# Mutating a nanobody against a tetratricopeptide repeat protein

The target is a tetratricopeptide repeat protein from Acaryochloridaceae, possibly a single domain of it: MMGCYLCVLLLAPRVALAQPLEQLKQQAEAAQKQQQYPQAVTLWQRVVKEQPMSADAYYNLGLSLHHQLKLDQAVIAYQKATQLNDQYGAAYINLGLAWMQIGDYDQAQLAFAGAIAAPNQTADLADTHTLAHYNLAILFTRLGNRERALQETQAVLELAPKFTLAQELLKQLQDP

The starting nanobody, numbered sequentially along its chain, is: EVQLVESGGGLVQAGGSLRLSCVASGITSFFLAAAWYRQPPGNERDWVATIFLRRTNYADSVKGRFTVSRDNAKNTLYLQMNSLEPEDTATYYCWDILRYIWGQGTLVTVSS

All structures and binding effects here are computed estimates that would need confirming by experiment.

Candidate 1. Should the binder carry N57->M/L98->P, its predicted affinity will fall sharply. In the starting design, which is the current lead, N57 in CDR2 hydrogen-bonds to target Q87, while L98 in CDR3 rests against target Q109 and makes a backbone hydrogen bond to target R148. The candidate cannot be placed reliably, so its new contacts are unknown. Methionine lacks asparagine's amide, and proline stiffens the loop and removes a backbone NH, so either mutation could be responsible.

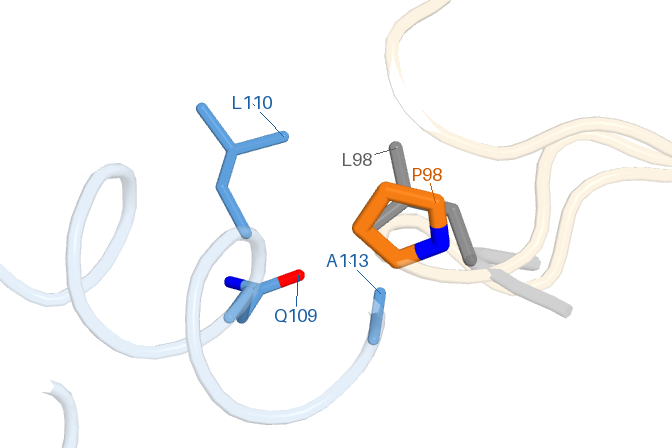
L98->P beside target Q109, L110 and A113, with the old side chain in gray, the new one in orange and the target's residues in blue. The close-ups each come from a single predicted structure, whose polar contacts are dashed; the description keeps to bonds found in a majority of the models.

Candidate 2. R55->E/R99->W/Y100->E: a far worse binder, by prediction. In the current lead, R55 in CDR2 lies against target D86, and R99 in CDR3 only grazes target R148. Its neighbor Y100 covers the helical target residues H133, R148, Q151 and A155. No trustworthy complex emerges for the candidate. Glutamate at 55 may be repelled by D86, and glutamate at 100 gives up a broad ring, but neither effect can be separated from that of the bulky W99.

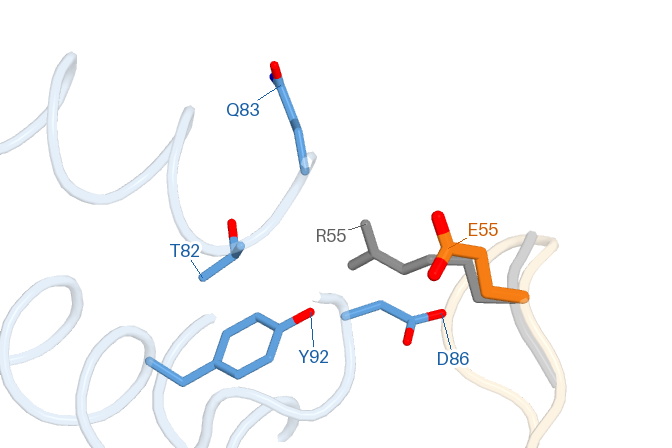
R55->E laid onto the earlier design's pose, with target T82, Q83, D86 and Y92.

Candidate 3. The F52->T/Y100->F mutant is expected to bind the target much less avidly than the current lead. F52 in CDR2 fills a largely nonpolar patch formed by target Y92, L110, A113, G114 and A117. The small alanines and glycine leave room for a ring to lie close to the helix, and threonine is probably too short to cover that surface. Y100->F removes only a hydroxyl, making it the less obvious suspect, though the model finds no dependable binding mode to check this against.

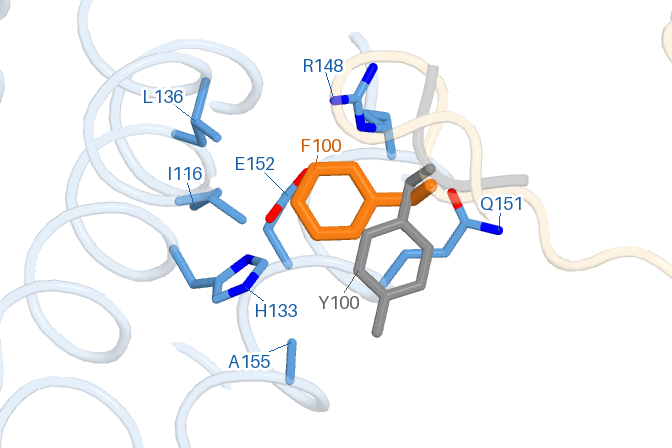
Y100->F laid onto the earlier design's pose, among target residues including H133, R148, Q151 and A155.

Candidate 4. With F52->Y/Y100->R, affinity for the target is predicted to drop steeply. The first mutation keeps the ring over target L110 and G114 and adds a hydroxyl. The second replaces a ring with a flexible, positive side chain next to target R148, where like charges could repel. The candidate's position on the target is uncertain, and this pair cannot tell us how either mutation behaves alone.

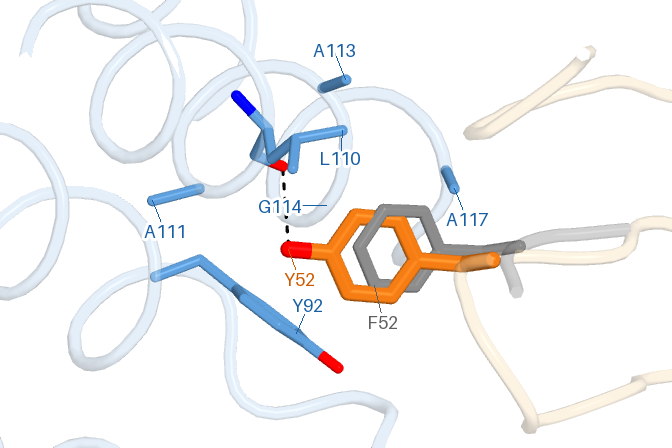
F52->Y with target Y92, L110, A113, G114 and A117.

Candidate 5. Y100->T: a much weaker predicted binder. The model no longer settles on a docked arrangement, and this time a single mutation is responsible. Threonine retains a hydroxyl but cannot span the surface from target H133 to A155 as tyrosine does. This suggests that the large ring is what matters at binder position 100.

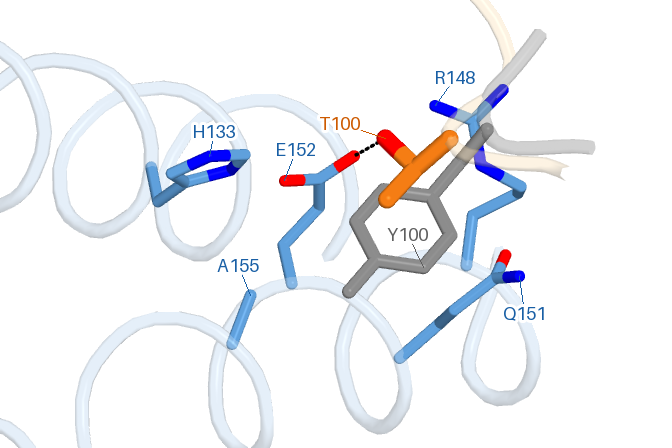
Y100->T with target H133, R148, Q151, E152 and A155.

Candidate 6. The F52->W mutant should, by the calculation, bind far less avidly than the current lead, and it has no convincing placement on the target. Tryptophan is aromatic too, but its fused rings may be too wide for the space between target Y92 and the helix carrying G114. A larger hydrophobic side chain is useful only where there is room for it.

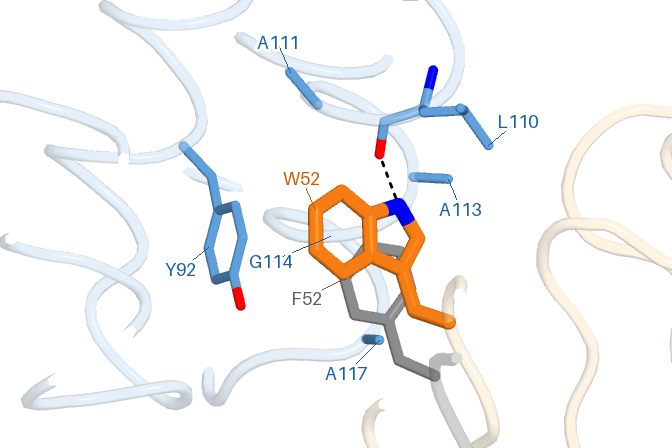
F52->W with target Y92, L110, A113, G114 and A117.

Candidate 7. Should the binder carry F52->M/N57->I, its computed affinity will fall a long way. Methionine keeps position 52 nonpolar but loses the flat face that lies over target A113 and G114. Isoleucine at 57 cannot repeat the side-chain hydrogen bond to target Q87. Either loss is plausible, and the predicted complex is too uncertain to choose between them. The starting design remains the current lead.

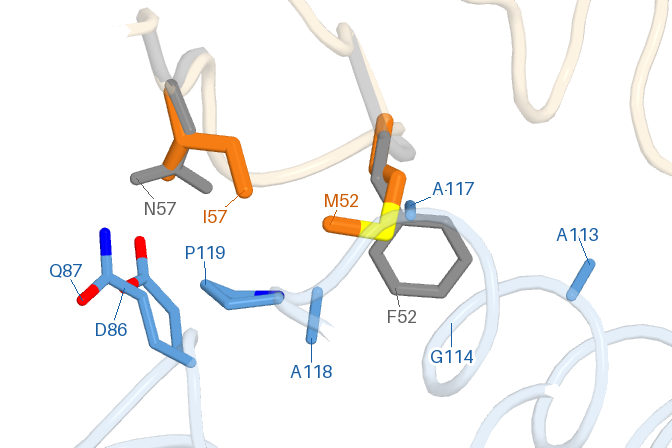
F52->M/N57->I laid onto the earlier design's pose, near target residues including Q87, A113, G114 and A117.

Candidate 8. R99->N/Y100->F: a better binder in the prediction. Binder N99 only brushes target R148, as the arginine did, but it removes a positive charge from beside that residue. F100 keeps the contacts with target R148, Q151 and A155, and trades H133 for E152. Nearby, binder L98 gains a backbone hydrogen bond to target Q109 and a contact with L110. Less repulsion and a resettled CDR3 could both contribute, so neither mutation gets sole credit. Phenylalanine is evidently acceptable at 100 here, which points toward F52->T as the trouble in candidate 3. Both mutations enter the current lead.

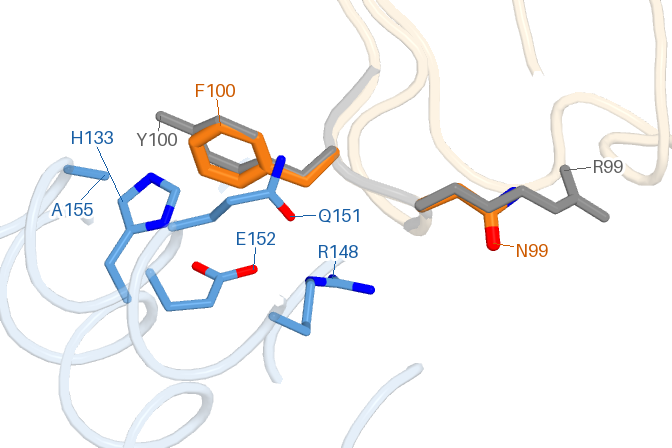
R99->N/Y100->F with target H133, R148, Q151, E152 and A155.

Candidate 9. The L32->K mutant is predicted to bind the target more avidly than the current lead. Neither leucine nor lysine at this CDR1 position touches the target consistently, so the contacts do not explain the gain. K32 is carried forward.

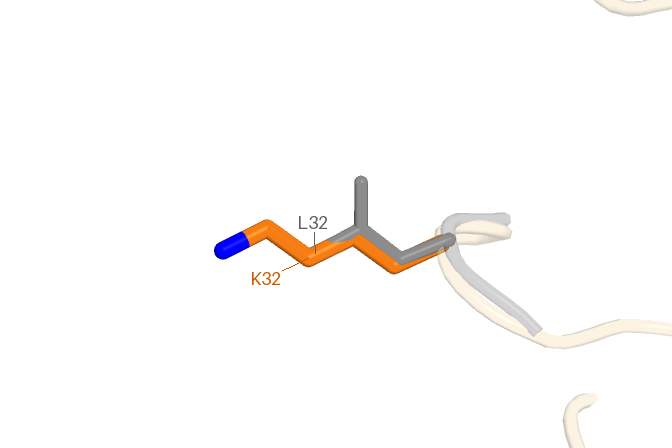
L32->K, with no target residue close enough to be drawn.

Candidate 10. Should the binder carry R55->Y/N99->Q, its modelled affinity will hold roughly steady. Y55 lies against target D86 as arginine did, and Q99 stays at the fringe of target R148. Unless the two effects cancel, position 55 does not need a positive charge, and either amide serves at 99. The current lead keeps R55 and N99.

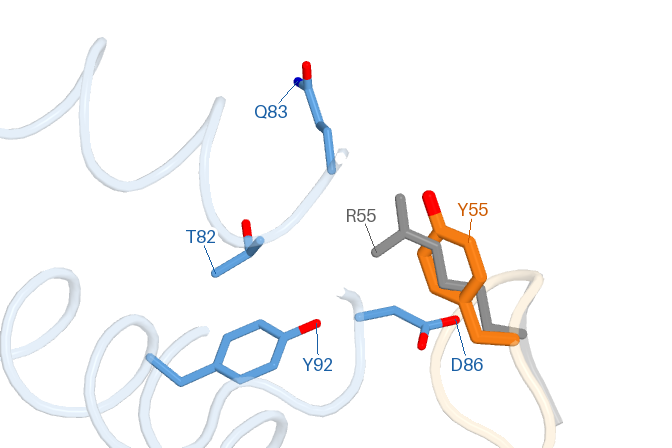
R55->Y with target T82, Q83, D86 and Y92.

Candidate 11. S29->N/F52->Y/L98->Y: a stronger predicted binder. Binder Y52 preserves the phenylalanine's contacts and adds a hydrogen bond to the backbone of target L110, so its hydroxyl appears to have a partner within the nonpolar patch. Binder Y98 lies along target Q109 and L110, with backbone hydrogen bonds to Q109 and R148. In CDR1, position 29 makes no lasting contact before or after, but K32 now reaches target L110 and A33 meets target A113. The gain belongs to the three mutations as a group, and all join the current lead. Since Y52 is accommodated here, Y100->R becomes the likelier problem in candidate 4.

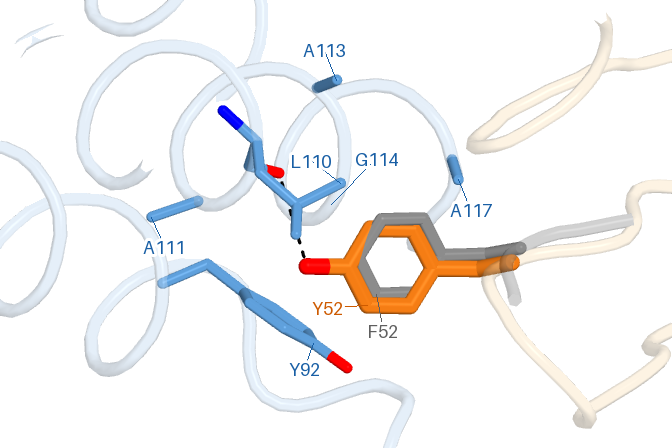
F52->Y with target Y92, L110, A113, G114 and A117.

Candidate 12. The K32->L/Y98->L/F100->Y mutant is expected to bind much less avidly than the current lead. All three positions return to their starting residues. Binder L32 hardly reaches target L110, and A33 loses target A113. Binder L98 touches A113 itself and keeps the backbone hydrogen bond to target R148, but loses the one to Q109. Y100 exchanges target E152 for H133. The loosened contact between CDR1 and the helix may account for part of the decline.

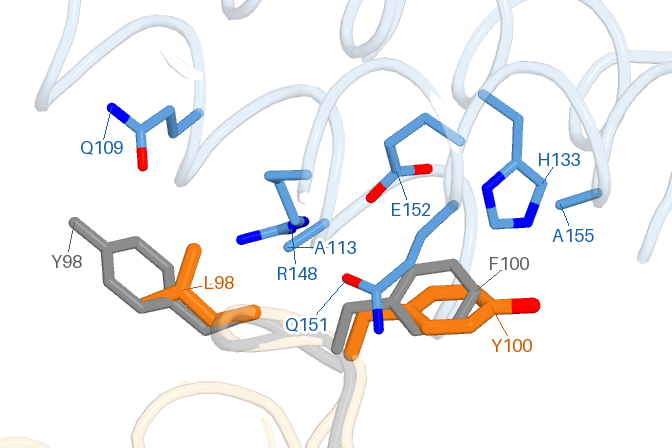
Y98->L/F100->Y with target residues including Q109, A113, H133, R148 and E152.

Candidate 13. With T50->Y/I97->E/F100->L, predicted affinity falls heavily. In the current lead, T50 in CDR2 touches target A117 and hydrogen-bonds to its backbone, and I97 in CDR3 sits against target A113, I116 and A117. The candidate yields no credible bound structure. Tyrosine may crowd the site at 50, glutamate would put a charge against nonpolar residues, and leucine removes the ring at 100. Any of these could do the damage.

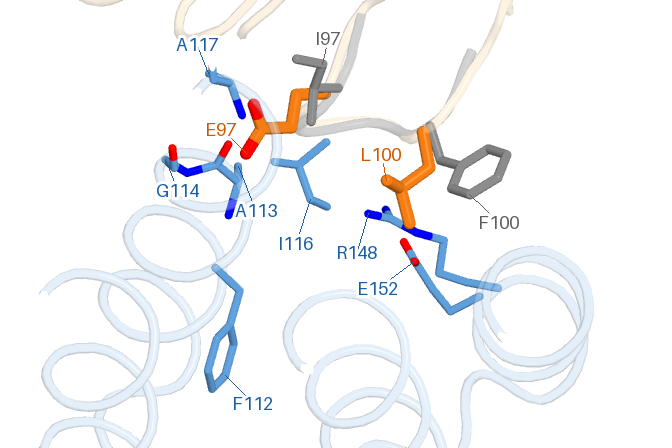
I97->E/F100->L laid onto the earlier design's pose, with target residues including A113, I116, A117, R148 and E152.

Candidate 14. Y98->L/F100->Y: a worse binder, as computed. Binder L98 again adds target A113 and lacks the backbone hydrogen bond to Q109. Y100 keeps the phenylalanine's contacts and adds target H133, yet binder K32 and A33 lose their hold on target L110 and A113. The Y98/F100 pair thus seems to help seat CDR1. This candidate differs from candidate 12 only in keeping K32 and declines less, which again favors lysine there.

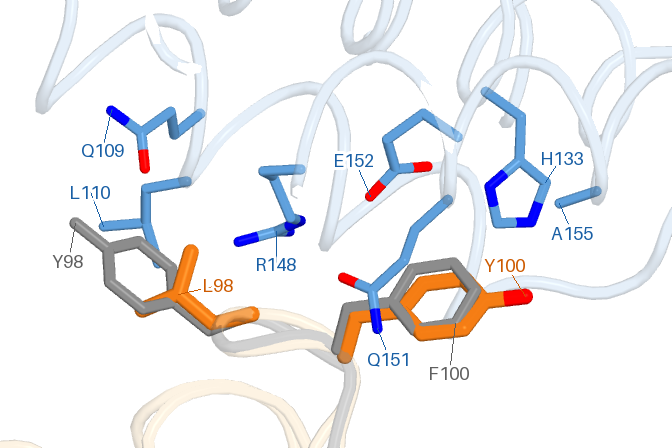
Y98->L/F100->Y with target residues including Q109, L110, H133, R148 and E152.

Candidate 15. The Y52->H/N99->H/F100->N mutant should, according to the model, bind far less avidly than the current lead. Binder H52 hydrogen-bonds to target Y92 and still touches Y92 and G114, but it gives up L110, A113 and A117, along with the hydrogen bond to the L110 backbone. H99 remains peripheral, and N100 retains only target R148. The smaller polar side chains at 52 and 100 uncover much of both patches, and the new hydrogen bond apparently cannot compensate.

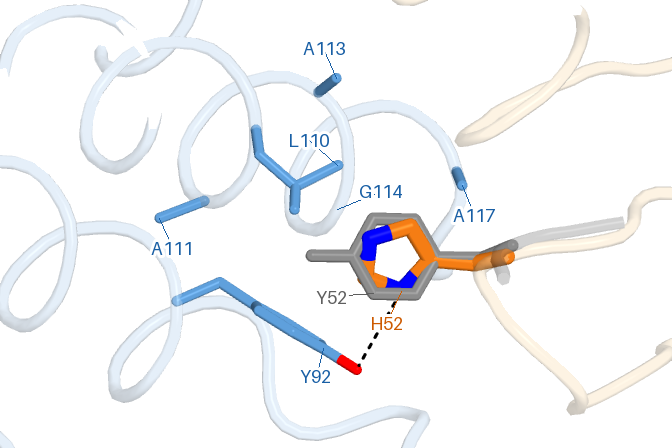
Y52->H with target Y92, L110, A113, G114 and A117.

The best design overall is candidate 11, which carries S29->N/L32->K/F52->Y/L98->Y/R99->N/Y100->F. It has a confidently modelled interface and is predicted to bind far better than the starting nanobody.

Its sequence is: EVQLVESGGGLVQAGGSLRLSCVASGITNFFKAAAWYRQPPGNERDWVATIYLRRTNYADSVKGRFTVSRDNAKNTLYLQMNSLEPEDTATYYCWDIYNFIWGQGTLVTVSS

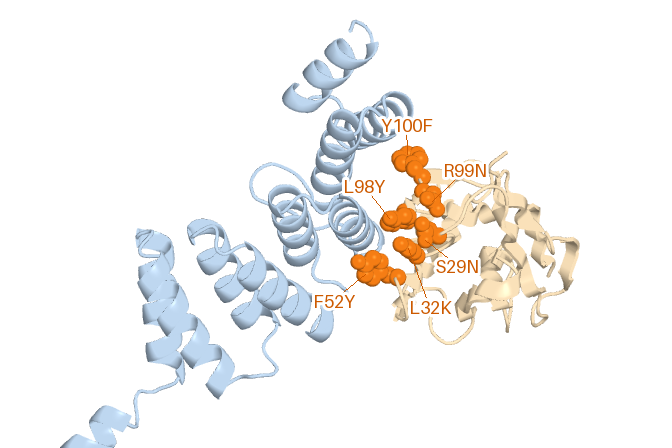
The whole final complex, with the target in pale blue, the binder in pale orange and the side chains that differ from the start as orange spheres.

Against this target, the predictions favor six-membered aromatic rings at two binder positions. At 52, phenylalanine or tyrosine covers target Y92 and the helix face from L110 to A117, with tyrosine adding a hydrogen bond to the target backbone. At 100, a ring covers target R148, Q151 and A155, and the favored combination is F100 with Y98, whose backbone bonds to target Q109 and R148.

Around these rings, the best design keeps nonpolar L53, W95 and I97 against target L110, A113, I116, A117 and H133, a small T50 beside target A117, and N57 beside target Q87. The predictions prefer lysine to leucine at binder position 32, accept a neutral amide at 99, and allow arginine or tyrosine at 55.

The clearest changes to avoid are tryptophan at 52 and threonine at 100, each predicted to be very harmful alone. Other replacements that abandon those six-membered rings also fare badly, as do proline at 98 and glutamate at 55 or 97, although these appear only alongside other mutations.